Antibody Fv mutations against the bacterial UPF0102 protein CAAU_1667

Target, CAAU_1667: MFNKKKLGYLGEEIASRYLINKGYLIIQKNFRTKFGEIDIIARDGRYLVFVEVKLRKSLNLGYPREAVDYYKQQRIRNLANLYLAKKRIKDAFIRFDVVEIMLDENENVKSIYLIQNAFE

Starting Fv, numbered sequentially along each chain: VH: QVQLVQSGAEVKKPGSSVKVSCKASGGTSSIALVHWVRQAPGQGLEWMGGILPNLNLADYNQRFKGRVTITADESTSTAYMELSSLRSEDTAVYYCARTDFPLSSETIDDYWGQGTLVTVSS VL: DIVMTQTPLSLSVTPGQPASISCRSSQSLGLDYDYIYLHWYLQKPGQSPQLLIYFASNRASGVPDRFSGSGSGTDFTLKISRVEAEDVGVYYCMQDYQSPATFGQGTKLEIK

Computed backbone of the complex, before any changes:
């Protein structure tokens, strides 16, 4: 098993910089509660965006979008609602995005793929 | 081991630009973060911005956005920081720092260049 | 911007005695079961900074085990269990939780 802390940090750094270069404004990383975490919270124009980051080696591959299962999606929705309540945000356009980062066997980034509005 | 060698000291006039280079030697293939940090005389450290060099993805301290450009040339393992519209307050030692994330290791590897003194005076 | 506040700003220590440096952030940098975006650096006299501690508590490569980091949320501590002459310099905490990354003011450690 990879070092979970190092992989999480690396994925968030790559994804954050990728999103910045796509015109997103990063609000916060690693929003953590006792109920779970959201990797990145950002703004893309009028949207408040909750981003799941997937970092994988290419050797074992389906597309990472298939890896955000129904239970993970529901957890992210619940955490997004908690964030809105905590920040007293009542009327927001929200969106759930996925950033998929694929590494090759030499630890180089093979691809980065942004899936906007990956689930509802 | 990885070594970072920066370009030499420079004396600049107000209003001009400076471009500092940072060359990595020792060959790395891992994902890395390169940061630029400056230190004015007798002062603390100030982050200017950073780049993922193999992806050419940069981020900047907003107080410098518009004056700072950070780039990388992966073919030469060299990162660059260019600061324009220089003022006397920009007199500082400019450091590059590189953090490597080797997936086969449990640790993070951190390297700093020797620093580049930029003096801005009339 | 996240403000990082270090205390004390100066510390004079008898060799062999412990030292402790505090760093407080203006907002949370993470909890214990996350990776915490808080790092410690040492700048020895006339040298470039070097990483000591990453993710609040992990020693960087080659850092002696007399150095330890702890904390979560907004309050962080760097401890040196037994100060040696080579430990003199300025210690900085740094966060990269939110852009821009920011450093504390520094804590100068001297030997009595």
């Amino acid at each position: 098993m990879f070092n979970k802390k190092k992989l999480g940090y690396l994925g968030e750094e790559i994804a954050s910089r990728y999103l910045i270069n796509k015109g997103y404004l990063i609000i916060q990383k690693n929003f953590r509660t006792k109920f779970g975490e959201i990797d990145i919270i950002a703004r893309d124009g009028r949207y408040l965006v909750f981003v799941e980051v997937k970092l994988r080696k290419s050797l074992n591959l389906g597309y990472p979008r298939e890896a955000v299962d129904y239970y993970k999606q529901q957890r992210i929705r619940n955490l997004a609602n908690l964030y809105l309540a905590k920040k007293r945000i009542k009327d927001a356009f929200i969106r759930f995005d996925v950033v998929e980062i694929m590494l090759d066997e030499n630890e180089n980034v093979k691809s980065i793929y942004l899936i906007q509005n990956a689930f509802e | 081991q990885v070594q970072l060698v920066q370009s030499g000291a420079e004396v600049k006039k107000p209003g001009s630009s400076v471009k500092v280079s940072c060359k990595a030697s020792g060959g790395t293939s891992s994902i890395a973060l390169v940061h630029w940090v400056r230190q004015a005389p007798g002062q603390g450290l100030e982050w200017m911005g950073g780049i993922l060099p193999n992806l050419n993805l940069a981020d900047y301290n907003q107080r410098f956005k518009g004056r700072v450009t950070i780039t990388a040339d992966e073919s030469t393992s060299t990162a660059y920081m260019e600061l324009s519209s220089l003022r006397s307050e920009d007199t500082a030692v400019y450091y590059c720092a590189r953090t490597d994330f080797p997936l086969s290791s449990e640790t993070i590897d951190d390297y700093w260049g020797q620093g580049t003194l930029v003096t801005v005076s009339s | 911007d996240i403000v990082m506040t270090q205390t004390p700003l100066s510390l004079s220590v008898t060799p062999g005695q412990p030292a402790s440096i505090s760093c407080r952030s203006s907002q949370s940098l993470g909890l214990d079961y996350d990776y915490i975006y808080l790092h410690w650096y040492l700048q020895k006299p006339g040298q470039s900074p070097q990483l000591l501690i990453y993710f609040a508590s992990n020693r960087a490569s080659g850092v002696p085990d007399r150095f330890s980091g702890s904390g979560s949320g907004t309050d962080f501590t760097l401890k040196i269990s037994r100060v040696e002459a080579e430990d003199v310099g300025v210690y900085y905490c740094m966060q990269d939780y939110q852009s821009p990354a920011t450093f504390g003011q520094g804590t100068k450690l001297e030997i009595k």

All structures and binding changes here are computed predictions, not laboratory measurements.

1. The first mutant carries light-chain N58D, at a CDR-L2 asparagine with no lasting target contact. Predicted binding is improved over the starting design, and this mutant becomes the baseline. The aspartate forms a salt bridge with target K5, while heavy-chain I108 comes to rest against target K6. Pairing an acid with the lysine probably explains the gain.

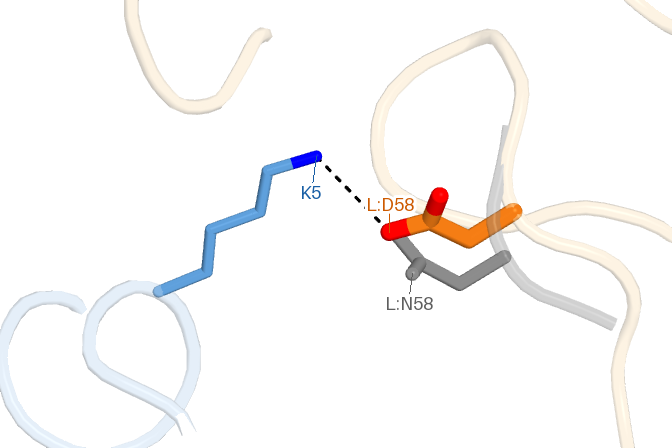
Light-chain N58D beside target K5, with the old side chain gray, the new one orange and target residues blue. The close-ups each come from a single predicted structure, whose polar contacts are dashed; the text counts only contacts that most of the models share.

2. Heavy-chain L52K and F101W change a leucine lying against target I14 and R17 and a phenylalanine against target K6, Y9 and L10. The pair is predicted to be severely damaging, so the baseline stands. No reliable bound structure emerges. A buried charge or an oversized ring could be responsible, but their effects cannot be separated.

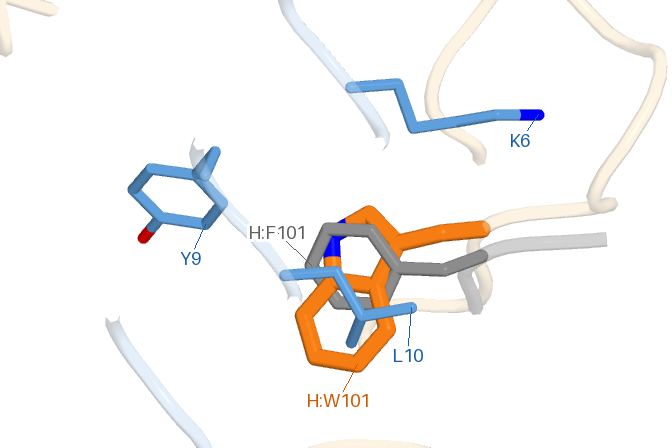
Heavy-chain F101W, overlaid on the baseline pose, with target K6, Y9 and L10.

3. Heavy-chain F101L alone replaces the CDR-H3 ring that meets target K6, Y9 and L10. This mutant is predicted to bind more weakly and is set aside. Leucine reaches the same residues, and heavy-chain L33 gains contact with target E13, so no lost partner explains the decline. A broad, flat ring may simply cover this helix surface better.

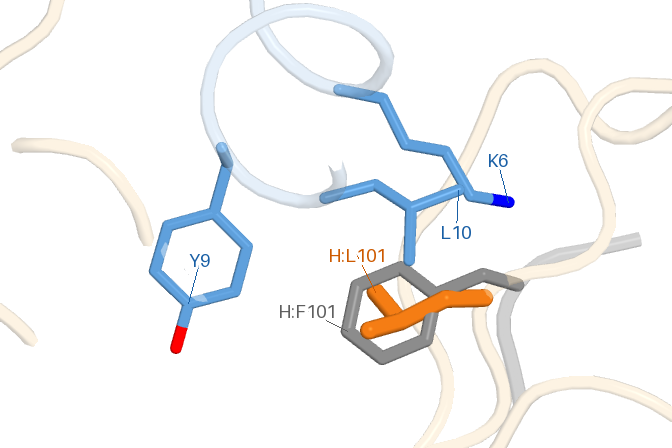
Heavy-chain F101L with target K6, Y9 and L10.

4. Heavy-chain G50W comes with heavy-chain L103N. The glycine backbone hydrogen-bonds to target R17, while the leucine meets target E107 through packing and a backbone hydrogen bond. Predicted binding is sharply reduced, and neither mutation is kept. The antibody cannot be placed with confidence. Tryptophan may not fit where glycine sat, and asparagine may sacrifice packing.

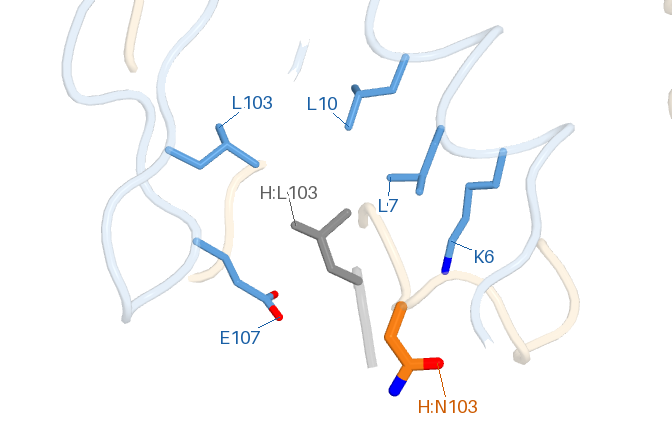
Heavy-chain L103N, overlaid on the baseline pose, with target K6, L7, L10 and E107.

5. Light-chain Y33S and A101Y alter CDR-L1 and CDR-L3 residues that make no consistent target contact in the baseline. Together they are expected to enhance affinity, and both join the baseline. The new tyrosine hydrogen-bonds to target E13, the serine grazes target R32, and light-chain Y35 loses contact with target N30. Reaching the glutamate with a longer, polar side chain plausibly helps, though neither mutation is tested alone.

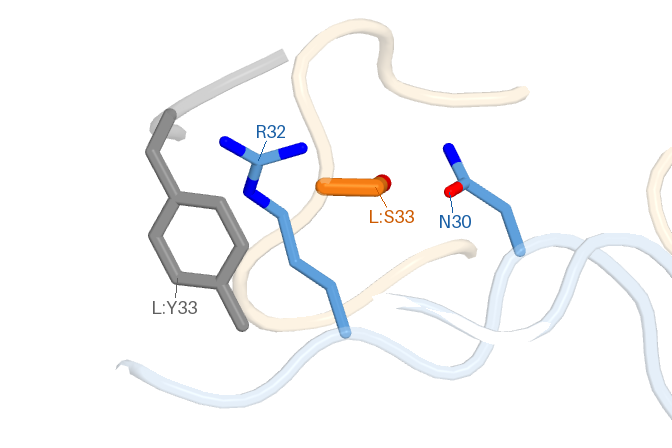
Light-chain Y33S near target N30 and R32, with the earlier binder overlaid on the new pose.

6. Heavy-chain L57I changes a CDR-H2 leucine nestled against target R17, Y18 and N21. By the model, this mutant is less likely to bind, and leucine stays. Isoleucine keeps target R17 and Y18 but misses N21. Heavy-chain D59 also loses its packing on target R17, while light-chain Y97 gains target Q28. Branching closer to the backbone may fit this stretch of helix less well.

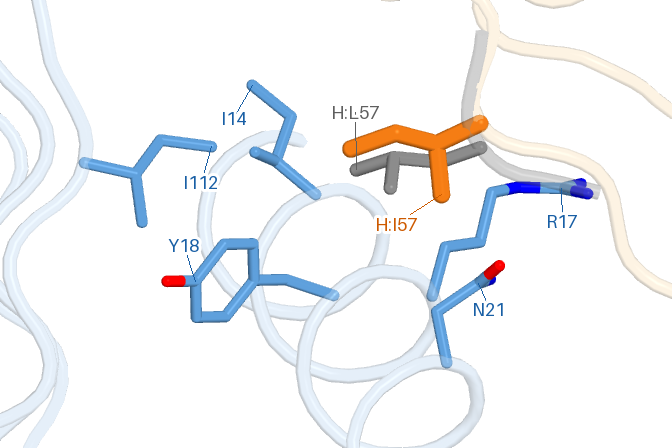
Heavy-chain L57I with target R17, Y18 and N21.

7. Heavy-chain L57T alters that same leucine, and light-chain F55M replaces a ring resting on target K5 and Y9. The mutant is predicted to bind much more weakly and is dropped. Methionine keeps the ring's partners, but threonine retains only target N21. Despite new contacts from heavy-chain S30 and N54, hydrogen bonds disappear between heavy-chain A58 and target N21 and between light-chain Y35 and target E12. Threonine may be too small and polar, although methionine could contribute.

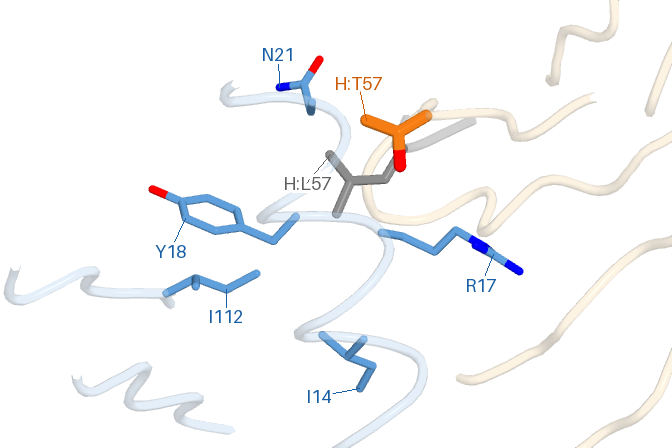
Heavy-chain L57T with target R17, Y18 and N21.

8. Heavy-chain L57I returns alongside heavy-chain S104G, which removes a serine only brushing target E107. Predicted binding is reduced, leaving the baseline as it is. Glycine remains marginal, and isoleucine this time touches target R17, Y18 and N21, just as leucine does. That suggests isoleucine's drawback lies in its shape more than in any missing contact.

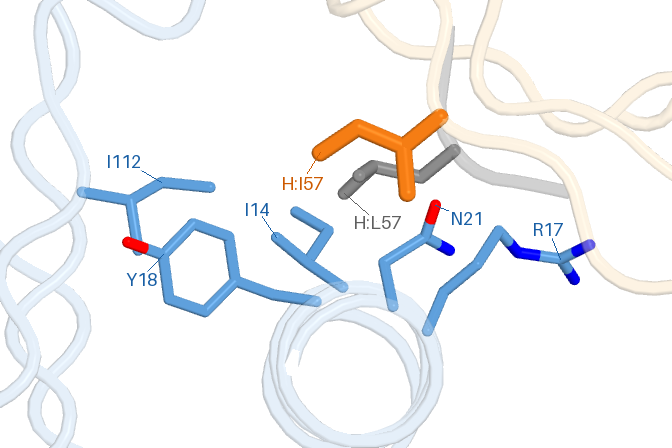
Heavy-chain L57I amid target I14, R17, Y18, N21 and I112.

9. Heavy-chain D59R reverses the charge of a CDR-H2 residue lying against target R17. It is expected to reduce affinity greatly and is not retained. The new arginine hydrogen-bonds to target S16 but sits close to target R17, and the heavy-chain A58 backbone loses its bond to target N21. Repulsion between the arginines is the likely cause.

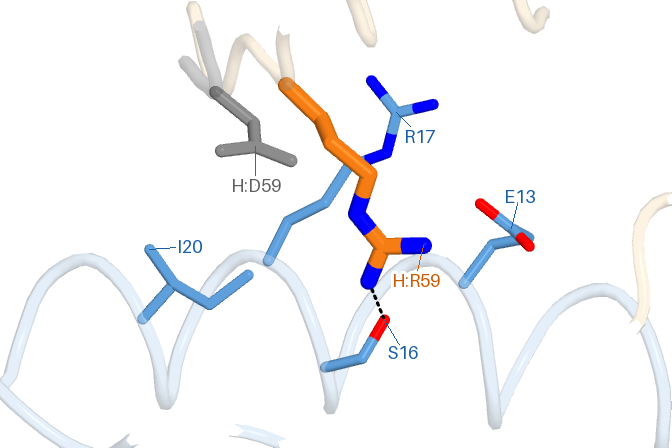
Heavy-chain D59R with target E13, S16, R17 and I20.

10. Heavy-chain L57N and F101D replace the leucine on target R17, Y18 and N21 and the ring on target K6, Y9 and L10. The model finds this mutant far less likely to bind, so the baseline holds. With no trustworthy pose, new contacts are unknown. Small polar side chains presumably cannot replace the hydrophobic packing along the helix.

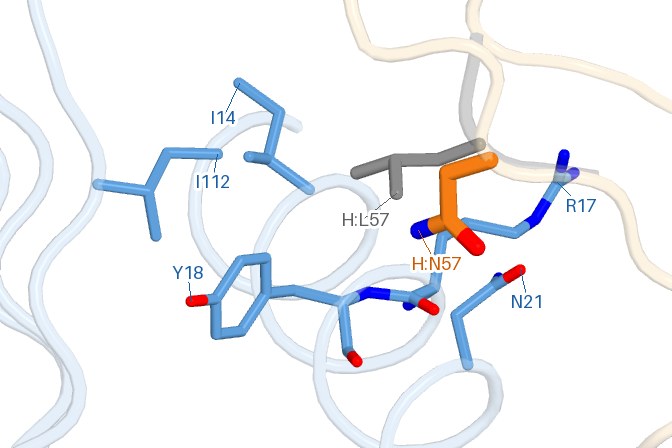
Heavy-chain L57N, overlaid on the baseline pose, with target R17, Y18 and N21.

11. Heavy-chain S30L is paired with heavy-chain L103Y. The serine hydrogen-bonds to target N108 and the E107 backbone; the leucine touches target L7 and E107, bonding to the latter through its own backbone. The combination is predicted to be damaging and is discarded. The new leucine lies against target N106 and N108, and the tyrosine against target F2 and E107, but those hydrogen bonds vanish. Packing may be a poor substitute for them on this polar loop.

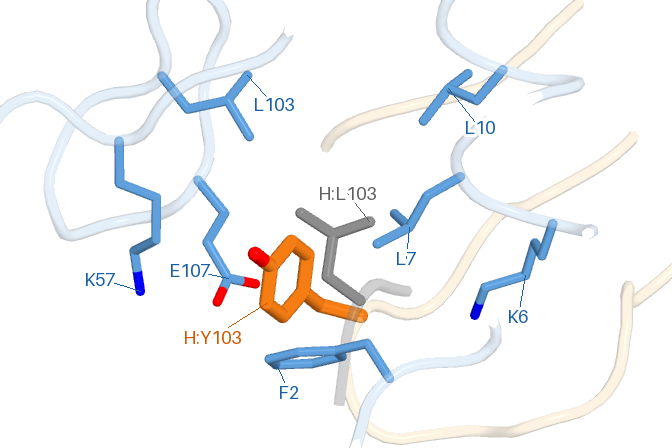
Heavy-chain L103Y with target F2, L7 and E107.

12. Light-chain D96W replaces a CDR-L3 aspartate that touches and hydrogen-bonds to target Y9, bonds through its backbone to target K29, and sits near the like-charged target E13. Predicted binding is reduced, and aspartate remains. Tryptophan preserves only the packing on target Y9. Light-chain Y35 meanwhile loses target Y9 and E12 and meets R32. The bulk probably disturbs a polar network, outweighing any relief from repulsion.

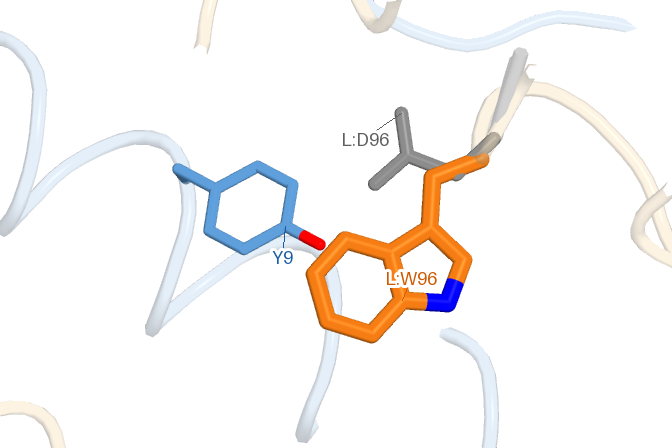
Light-chain D96W with target Y9.

13. Light-chain Q98L changes a CDR-L3 glutamine that scarcely reaches target I27. The mutation is predicted to be advantageous and enters the baseline. Leucine settles against target I26 and I27, and neighboring light-chain Y97 adds a backbone hydrogen bond to target K29. A nonpolar side chain likely suits these isoleucines and may steady the loop along the target strand.

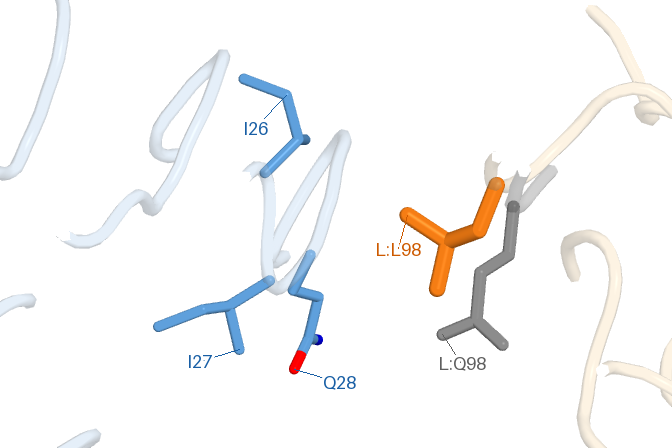
Light-chain Q98L with target I26, I27 and Q28.

14. Light-chain D34N neutralizes a CDR-L1 aspartate in glancing contact with target K5 and R32. Predicted binding is essentially unchanged, so the baseline keeps aspartate. The asparagine's backbone hydrogen-bonds to target K5, and that of light-chain D32 to target R32. Either the charge matters little here or the new bonds may offset its loss.

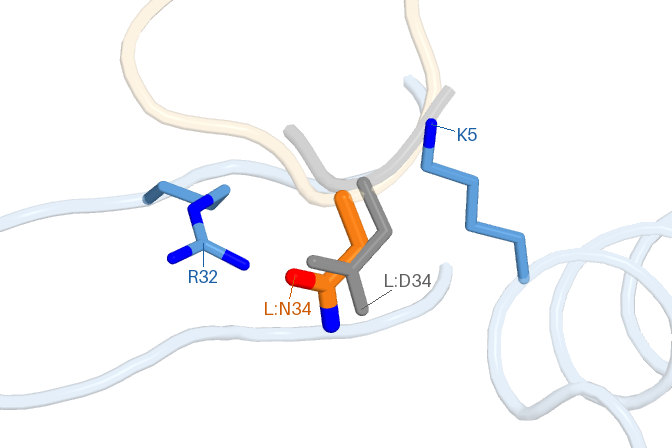
Light-chain D34N with target K5 and R32.

15. Heavy-chain S104G, at the fringe of target E107, is combined with light-chain Y101R, which replaces the tyrosine bonded to target E13. The pair is predicted to be tolerated without clear gain and is not carried forward. Glycine only skims target F2 and E107. Arginine forms a salt bridge with target E13 and a hydrogen bond with Y9, but approaches the positive R17, while heavy-chain L33 loses contact with target E13. These effects may cancel.

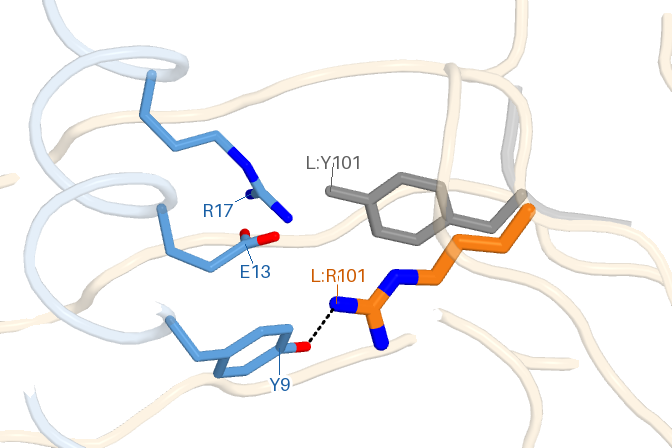
Light-chain Y101R with target Y9, E13 and R17.

16. Light-chain Y35L accompanies light-chain Y97T. The first tyrosine covers target K5, G8, Y9 and E12, hydrogen-bonding to E12 and the G8 backbone; the second lies along target Q28 and K29 and hydrogen-bonds with K29. This mutant is predicted to bind more weakly, and both tyrosines stay. Leucine keeps only target Y9 and adds a backbone bond to N30, while threonine hardly reaches target K29. The shorter side chains probably cannot reproduce tyrosine's combination of broad ring and far-reaching hydroxyl.

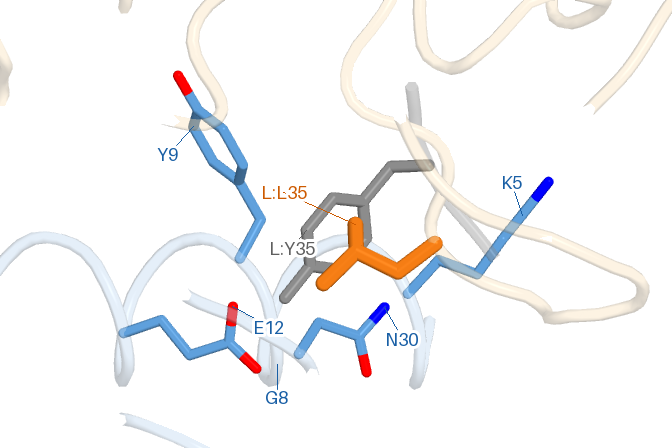
Light-chain Y35L with target K5, G8, Y9, E12 and N30.

The best design overall is mutant 13, which carries light-chain Y33S, N58D, Q98L and A101Y. It is predicted to bind far more tightly than the start, with a confidently modelled interface.

Final Fv: VH: QVQLVQSGAEVKKPGSSVKVSCKASGGTSSIALVHWVRQAPGQGLEWMGGILPNLNLADYNQRFKGRVTITADESTSTAYMELSSLRSEDTAVYYCARTDFPLSSETIDDYWGQGTLVTVSS VL: DIVMTQTPLSLSVTPGQPASISCRSSQSLGLDSDYIYLHWYLQKPGQSPQLLIYFASDRASGVPDRFSGSGSGTDFTLKISRVEAEDVGVYYCMQDYLSPYTFGQGTKLEIK

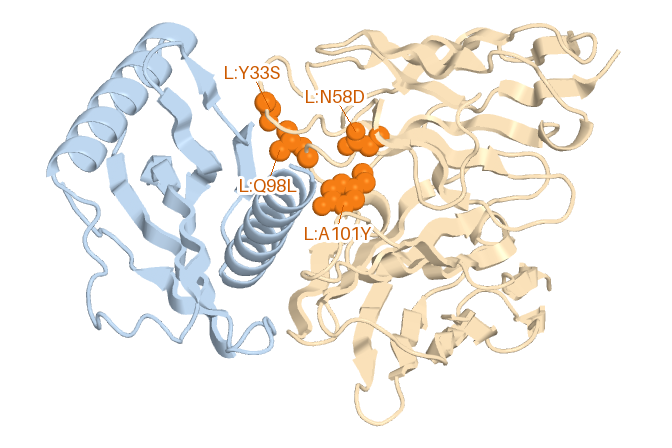
The final complex, with the target pale blue, the binder pale orange and side chains that differ from the start as orange spheres.

The predictions favor hydrophobic packing along the target helix from K5 to N21: phenylalanine at heavy-chain 101, leucine at heavy-chain 57 and, less certainly, leucine at heavy-chain 52. Around this core they favor matched polar partners, with light-chain D58 facing target K5, light-chain D96 bonding to target Y9, and a hydrogen-bond donor at light-chain 101 reaching target E13. The strand at target I26 and I27 is best served by nonpolar leucine at light-chain 98. Paired mutations also support keeping light-chain Y35 and Y97, and the hydrogen bonds from heavy-chain S30 and L103 to the target loop at E107 and N108.

The predictions disfavor positive charge at heavy-chain 59 beside target R17, beta-branched or polar residues at heavy-chain 57, and bulk at light-chain 96 and possibly heavy-chain 50.